Side-chain replacements in a minibinder against a 2Fe-2S cluster binding protein

The target, a 2Fe-2S iron-sulfur cluster binding domain-containing protein from Pseudomonadota, is represented by this sequence: MPTIKYIEANGTEHEVEVAVGENLMQAALDNMINGILGDCGGACACATCHCYVDDAWTGKIPAADDVEKDLLDMAVDPQENSRLACQIIVSEDMDGLTLRLPESQF

The starting design is a helical minibinder of 90 residues: SELWKYELMRLVMEFAGRVAVAARAGASREEFRRLMLEFRDAYRRHVRKFGVEVVSDEELLEVLEDGDEAEEEYAHRILSLFKRIVKRLR

A model of the two together, with the target as the first chain:
Amino acid sequence: MPTIKYIEANGTEHEVEVAVGENLMQAALDNMINGILGDCGGACACATCHCYVDDAWTGKIPAADDVEKDLLDMAVDPQENSRLACQIIVSEDMDGLTLRLPESQF
Amino acid sequence: SELWKYELMRLVMEFAGRVAVAARAGASREEFRRLMLEFRDAYRRHVRKFGVEVVSDEELLEVLEDGDEAEEEYAHRILSLFKRIVKRLR
């Protein structure tokens, strides 16, 4: 199982093993990681799971589609490396993927 | 009070997510229009409750008007209204 690293806004680090096929929002919720809200009612498309993908990884994961880009414009402090964690589905080549979490989702 | 901003932001985020899911599912124009009418009704209740209007009726009407754009472009037009609301709240 790939190991994913989440870094909370305060610097707290979590390394979690995530099954291939699981999304990174759900993995954070399952591991009680602060900074991601799963308040999309199973829709997996709301802007409350905003994260920043480490620059080393942005070219190695599938890019955001136009719908995700529209939602990211509503996130707090969107940047070029912003993604919605629910849209990142873990694959075998994501071992060591690092996400930084924003201070707030609202 | 900051409660009105929080409640409006939650409303907008909920509907943005519902529009995004519908777009990926290949929703029809009628389905998007139905979502926008639901949002409008909820937004009008919010305005009545708090007395604060962030977007005008004219801005809402423009999104509800028929056009000849594709369904995905209609979804983006809806999301553009939501982005405008969020920007005005921040």
């Amino acid at each position: 199982m790939p190991t994913i690293k989440y870094i909370e806004a305060n610097g707290t680090e979590h390394e979690v093993e995530v099954a291939v096929g699981e999304n990174l929002m759900q993995a954070a919720l399952d591991n009680m990681i602060n900074g991601i809200l799963g308040d999309c009612g199973g829709a997996c498309a709301c802007a409350t799971c905003h994260c920043y993908v480490d620059d080393a990884w942005t070219g190695k994961i599938p890019a955001a589609d136009d719908v995700e880009k529209d939602l990211l414009d509503m996130a707090v402090d969107p940047q070029e490396n912003s993604r919605l964690a629910c849209q990142i589905i873990v694959s075998e080549d994501m071992d060591g993927l690092t996400l930084r979490l924003p201070e707030s989702q609202f | 009070s900051e409660l009105w901003k929080y409640e409006l932001m939650r409303l907008v985020m909920e509907f943005a997510g519902r529009v995004a899911v519908a777009a990926r599912a290949g929703a029809s124009r009628e389905e998007f229009r139905r979502l926008m009418l639901e949002f409008r009704d909820a937004y009008r209740r919010h305005v009545r409750k708090f007395g604060v209007e962030v977007v005008s009726d004219e801005e809402l009407l423009e999104v509800l008007e028929d056009g000849d754009e594709a369904e995905e472009e209609y979804a983006h037009r809806i999301l553009s209204l939501f982005k405008r609301i969020v920007k005005r709240l921040r």

The target site combines hydrophobic side chains, notably Leu71, Met74 and Phe106, with the acidic Asp39, Asp65, Asp70 and Asp73, beside a cysteine-rich stretch from Cys40 to Ala47. From helix 1 of the starting binder, Met9 and Arg10 meet target Phe106, Met13 and Ala16 meet Met74, and Arg24 pairs with Asp65. From helix 4, His76, Leu79 and Lys83 gather around target Asp70. All structures and binding outcomes here are predictions from a structural model, and none has been measured. Each variant is made from, and compared with, the best design so far, called the incumbent.

The G17A replacement leaves predicted affinity about the same. Binder Gly17, in helix 1, only grazes target Ala45, Cys46 and Leu71, whereas alanine rests against Cys46. There appears to be room for a methyl group but little reward for it, and the starting design remains the incumbent.

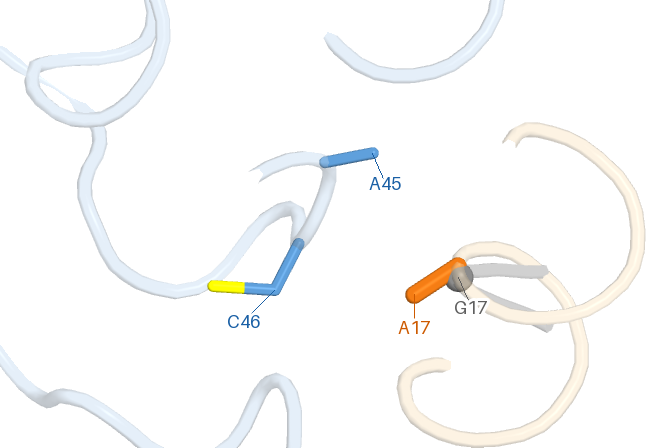
G17A near target Ala45 and Cys46, with the old side chain gray, the new one orange and target residues blue. Here and below, any dashes link polar atoms that lie close in one sampled model; only those that persist from model to model count as bonds in the text.

With A16Y/K83I, predicted affinity is much lower. In the incumbent, binder Ala16 and Lys83 both touch target Met74, and the lysine forms salt bridges with Asp70 and Asp73. The variant cannot be placed reliably on the target, so its contacts are unknown. Isoleucine cannot pair with the aspartates and tyrosine may crowd Met74, so either replacement could be responsible.

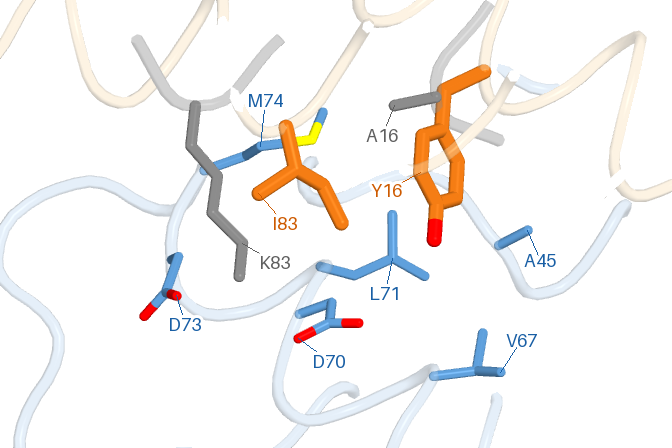
A16Y/K83I with target Asp70, Leu71, Asp73 and Met74.

R24W gives higher predicted affinity. Binder Arg24, in helix 1, forms a salt bridge with target Asp65 and a hydrogen bond with Gln87. Tryptophan hydrogen-bonds to Asp65 and lies against Ala45, Val67, Glu68 and Gln87. The indole ring probably suits this patch because it covers a broad surface while still offering a hydrogen bond donor. This variant becomes the incumbent.

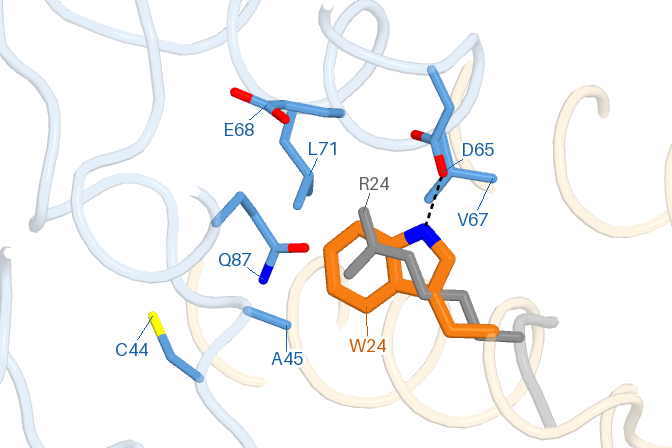
R24W among target Ala45, Asp65, Val67, Glu68 and Gln87.

A20S is predicted to be harmful. Binder Ala20, a helical turn from Trp24, touches target Leu71, while serine instead meets Asp70 and hydrogen-bonds to it. Binder Arg10 gains contact with target Asp39, but Trp24 loses its hydrogen bond to Asp65 and its packing against Val67 and Glu68. The new polar interaction seems to shift the binder at the tryptophan's expense, and alanine stays.

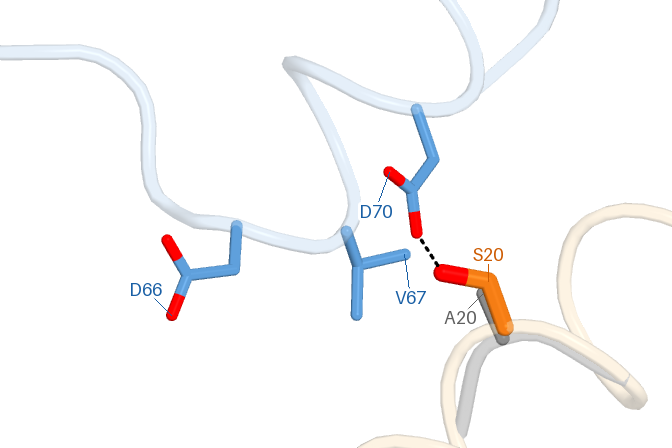
A20S beside target Asp66, Val67 and Asp70, with the old binder superimposed on the new pose.

Predicted affinity rises with Y6H/A20G. Neither tyrosine nor histidine at binder position 6 holds a stable contact with the target. Gly20 only skims target Val67 and Leu71, and binder Trp24 now reaches Leu71, the former partner of Ala20. Removing the methyl group may let the ring settle closer, although the effects of the two replacements are not separated. Both are carried forward.

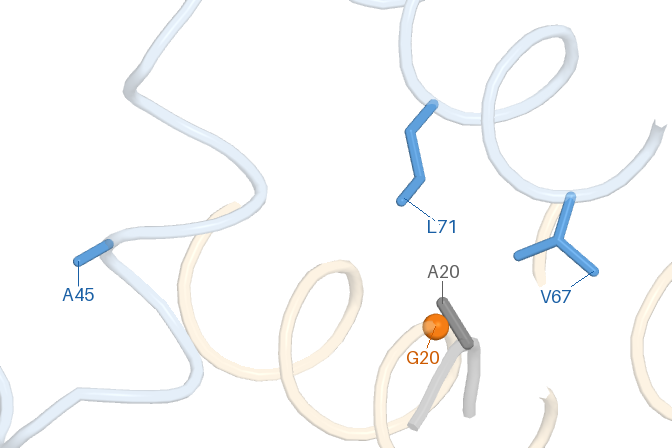
A20G with target Ala45, Val67 and Leu71.

The G20V/F82I variant has far lower predicted affinity. In helix 4, isoleucine keeps the contact that binder Phe82 makes with target Met74. Val20 gains packing against target Ala45, Val67 and Leu71, but binder Ala23 loses Val67, Trp24 loses Glu68 and Arg10 loses Phe106. The branched valine may prop helix 1 away from the surface, though a cost from F82I cannot be excluded.

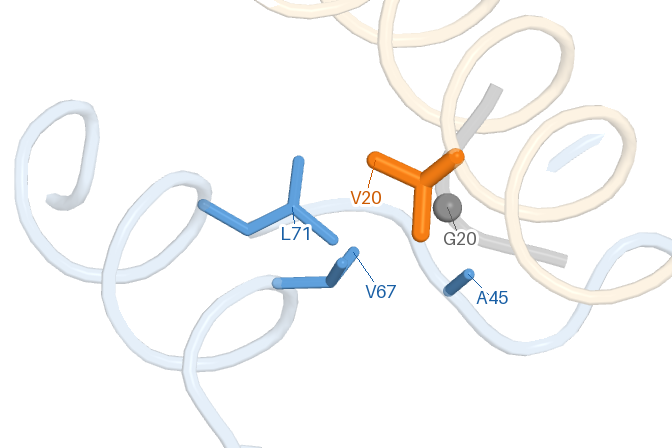
G20V facing target Ala45, Val67 and Leu71.

L79K is predicted to be very harmful. Binder Leu79, in helix 4, lies against target Asp70, and the lysine variant yields no dependable bound arrangement. A positive charge beside an aspartate might look attractive, but the hydrophobic Leu71 and Met74 of the target are also close. Partly burying a charge there plausibly costs more than an ion pair could return.

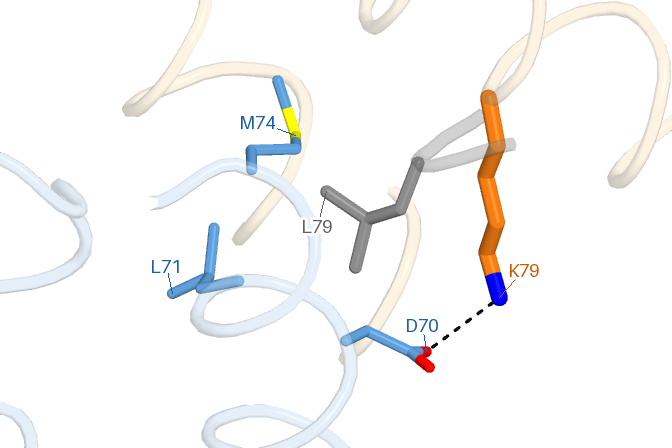
L79K near target Asp70, Leu71 and Met74.

Predicted affinity is essentially unchanged by R10K/R90Y. At binder position 10, lysine preserves the contact with target Phe106 and adds Cys40, while His6 also reaches Phe106. At the binder's C terminus, Arg90 hydrogen-bonds to the backbone of target Met74 and Ala75 and rests on Val76, whereas tyrosine merely brushes Val76. Those hydrogen bonds appear dispensable, or the other gains offset their loss. The incumbent stands.

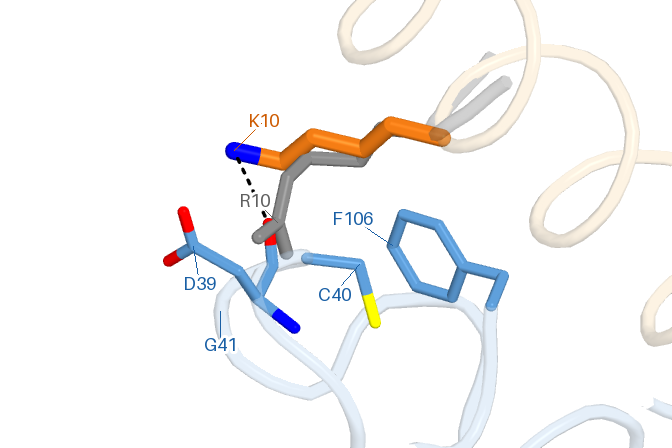
R10K with target Asp39, Cys40, Gly41 and Phe106.

G20Y lowers predicted affinity sharply. Where binder Gly20 hardly meets the target, tyrosine contacts Ala45, Val67, Glu68, Leu71 and Gln87 and hydrogen-bonds to Gln87. In exchange, binder Ala23 and Trp24 both lose target Val67, and Trp24 also loses Glu68. The tyrosine seems to compete for the surface that tryptophan already covers, illustrating how a residue can gain contacts while the design as a whole suffers.

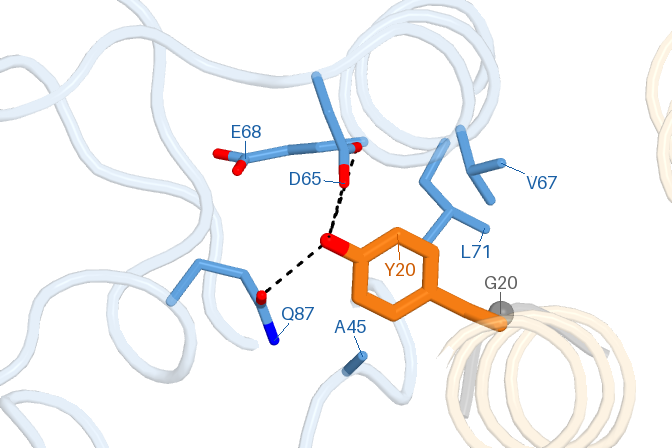
G20Y among target Ala45, Val67, Glu68, Leu71 and Gln87.

For H6E/W24R, predicted affinity is much lower. Binder position 6 has no persistent target contact before or after. Arg24 recovers its salt bridge with target Asp65 and its hydrogen bond with Gln87 and touches Val67, but lacks the tryptophan's packing against Glu68 and Leu71. Binder Met13 also loses target Phe106, and Ala23 loses Val67. Loss of the ring is a likely cause, and glutamate may add repulsion from an acidic target.

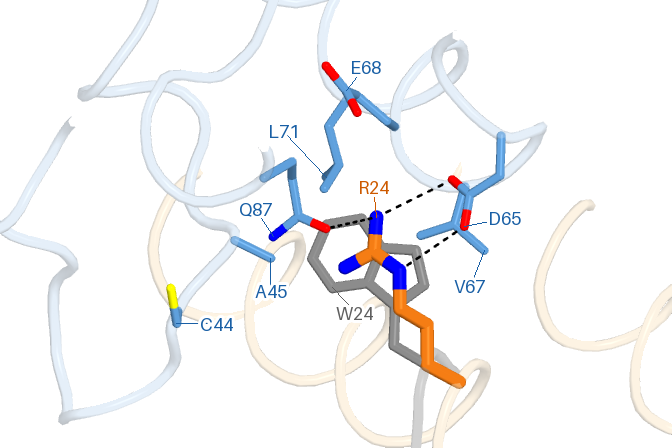
W24R with target Asp65, Val67, Glu68, Leu71 and Gln87.

The pair R10E/A16E is predicted to be strongly harmful. Binder Glu10 gives up the arginine's contact with target Phe106. Glu16 keeps the alanine's contact with target Met74, adds Cys46 and Leu71, and hydrogen-bonds to the backbone of Ala47. Binder Trp24 and Leu79 gain some packing, but Met13 loses target Ala47 and Phe106, and binder Val86 loses Met74. Either a carboxylate in largely nonpolar surroundings or a charge reversal near target Asp39 could explain the decline.

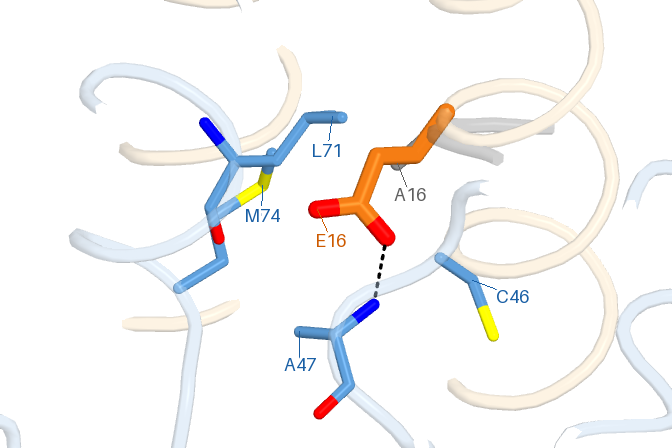
A16E beside target Cys46, Ala47, Leu71 and Met74.

R18F is predicted to be harmless, but offers no clear gain and is not kept. Arginine and phenylalanine at this helix 1 position both touch target Ala43. That such different side chains perform alike suggests a peripheral position with little chemical preference.

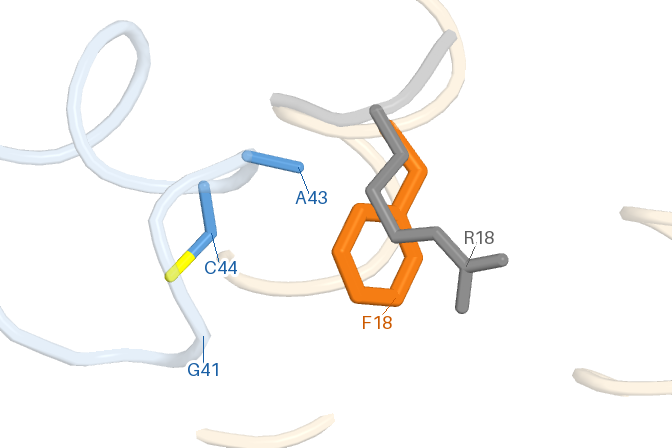
R18F near target Gly41, Ala43 and Cys44.

E14Y/W24I brings a large fall in predicted affinity. Binder Glu14 lies against target Cys44, whereas tyrosine only grazes Asp39. Ile24 makes glancing contact with target Ala45 and Gln87 in place of the tryptophan's broad packing and hydrogen bond, and binder Phe82 loses target Met74. The contacts point mainly to position 24, but this variant alone cannot apportion the loss.

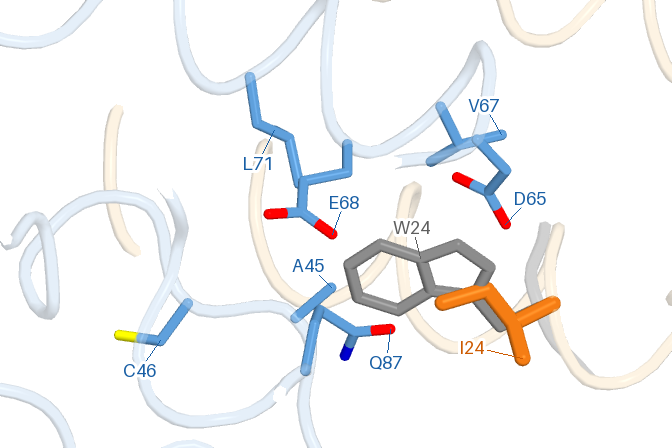
W24I with target Ala45, Asp65, Val67, Glu68, Leu71 and Gln87.

With E14D, predicted affinity stays about level. The shorter acid in binder helix 1 leaves target Cys44 and scarcely reaches Cys40, which suggests that the glutamate's contact contributes little. The incumbent is retained.

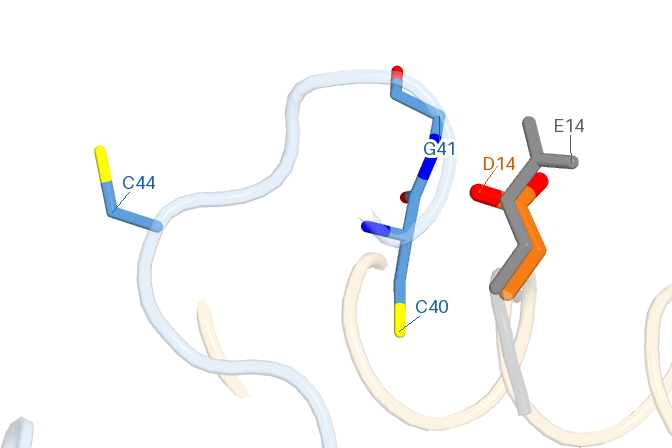
E14D beside target Cys40, Gly41 and Cys44.

Predicted affinity is lower for E14R/W24R. Binder Arg14 trades contact with target Cys44 for a light touch on Asp39 and Cys40. Arg24 again engages target Asp65, Val67 and Gln87 without covering Glu68 or Leu71, while binder Ala23 loses Val67 and Phe82 loses Met74. The decline is smaller than with H6E/W24R, so the accompanying replacement seems to matter, perhaps because this acidic surface tolerates added positive charge better than negative.

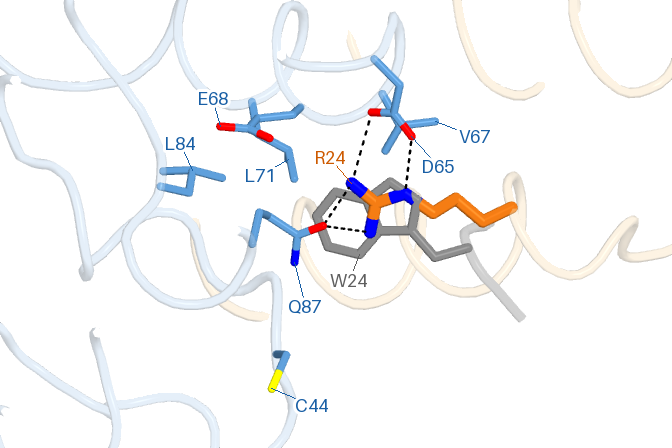
W24R among target Cys44, Asp65, Val67, Glu68, Leu71 and Gln87.

On its own, W24I gives much lower predicted affinity. Isoleucine retains only a faint contact with target Gln87, giving up the hydrogen bond to Asp65 and the packing against Val67, Glu68 and Leu71. This replacement is therefore enough to account for the result of E14Y/W24I. Hydrophobicity alone apparently cannot substitute for the reach, flat face and donor group of binder Trp24.

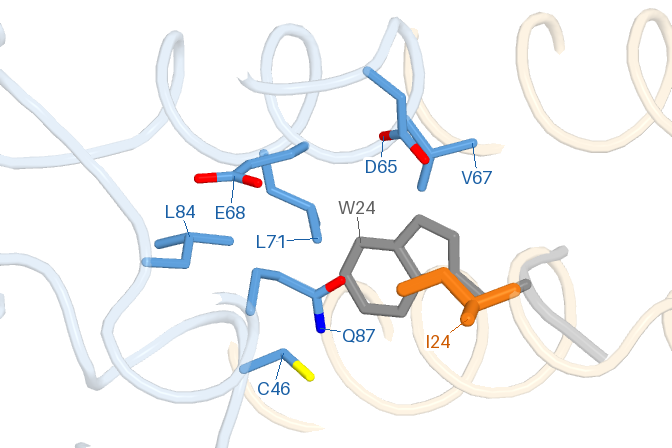
W24I facing target Asp65, Val67, Glu68, Leu71 and Gln87.

G67L/R90G is predicted to be helpful. Binder position 67, in helix 3, has no lasting target contact as either glycine or leucine, and Gly90 abandons the arginine's interactions with target Met74, Ala75 and Val76. Elsewhere, binder His6 gains packing against target Phe106, His76 against Asp70 and Leu79 against Leu71. Contacts at the replaced positions do not explain the improvement, which may reflect a small change in how the binder sits. Both replacements enter the incumbent, with neither individually credited.

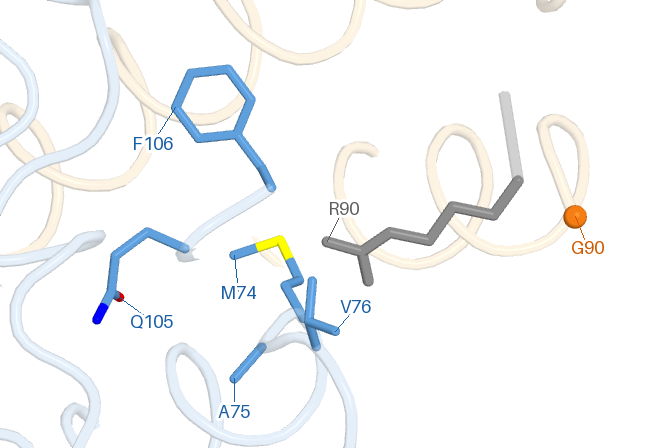
R90G near target Met74, Ala75, Val76 and Phe106.

The H6K/V21F variant has lower predicted affinity. In the incumbent, binder His6 now hydrogen-bonds to target Asp39 and rests on Phe106, and lysine sustains neither interaction. Binder Val21 lightly touches target Cys46, while the larger phenylalanine finds no stable partner. Binder Met13 also loses Phe106. A looser fit around that target ring is a plausible cause, though either replacement could contribute.

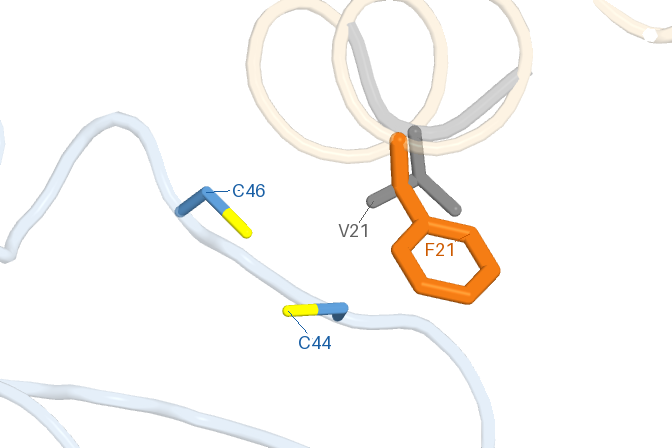
V21F with target Cys44 and Cys46.

The best design is thus Y6H/A20G/R24W/G67L/R90G, which has a confidently modelled interface and much higher predicted affinity than the start. Its sequence is: SELWKHELMRLVMEFAGRVGVAAWAGASREEFRRLMLEFRDAYRRHVRKFGVEVVSDEELLEVLEDLDEAEEEYAHRILSLFKRIVKRLG

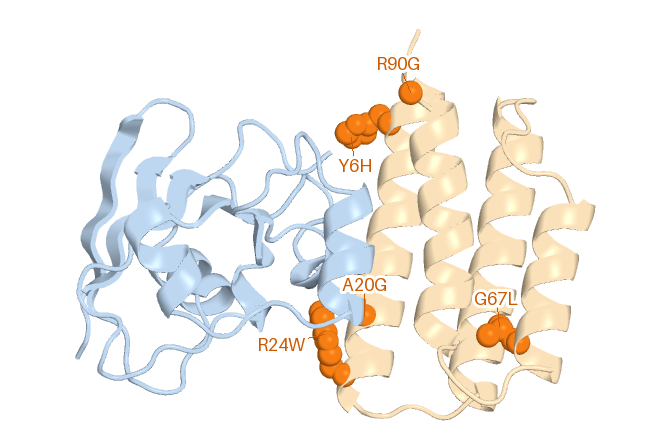
The whole final complex, with the target pale blue, the binder pale orange and side chains that differ from the start shown as orange spheres.

Against this target, the predictions most clearly favor tryptophan at binder position 24, where it covers target Cys46, Val67, Glu68, Leu71 and Gln87 and hydrogen-bonds to Asp65. Beside it, binder Ala23 touches Val67, and position 20 is best kept minimal, as glycine or alanine, apparently to leave the ring room. Earlier in helix 1, binder His6, Met9, Arg10 and Met13 surround target Phe106, with the histidine and arginine also hydrogen-bonding to Asp39. In helix 4, the favored design sets hydrophobic Leu79, Phe82 and Val86 against the target's Leu71 and Met74 patch, while His76 hydrogen-bonds to Asp70 and the positively charged Lys83 pairs with Asp70 and Asp73.

The predictions disfavor arginine or isoleucine at binder position 24, serine or bulky residues at 20, and lysine at 79. On the less direct evidence of paired replacements, they also disfavor acids at 10 and 16, and a large residue at 16 combined with loss of Lys83. Binder positions 14, 17, 18 and 90 allow some variation. Overall, they favor preserving the packing around binder Trp24 and target Met74 and Phe106 over adding new contacts that disturb it.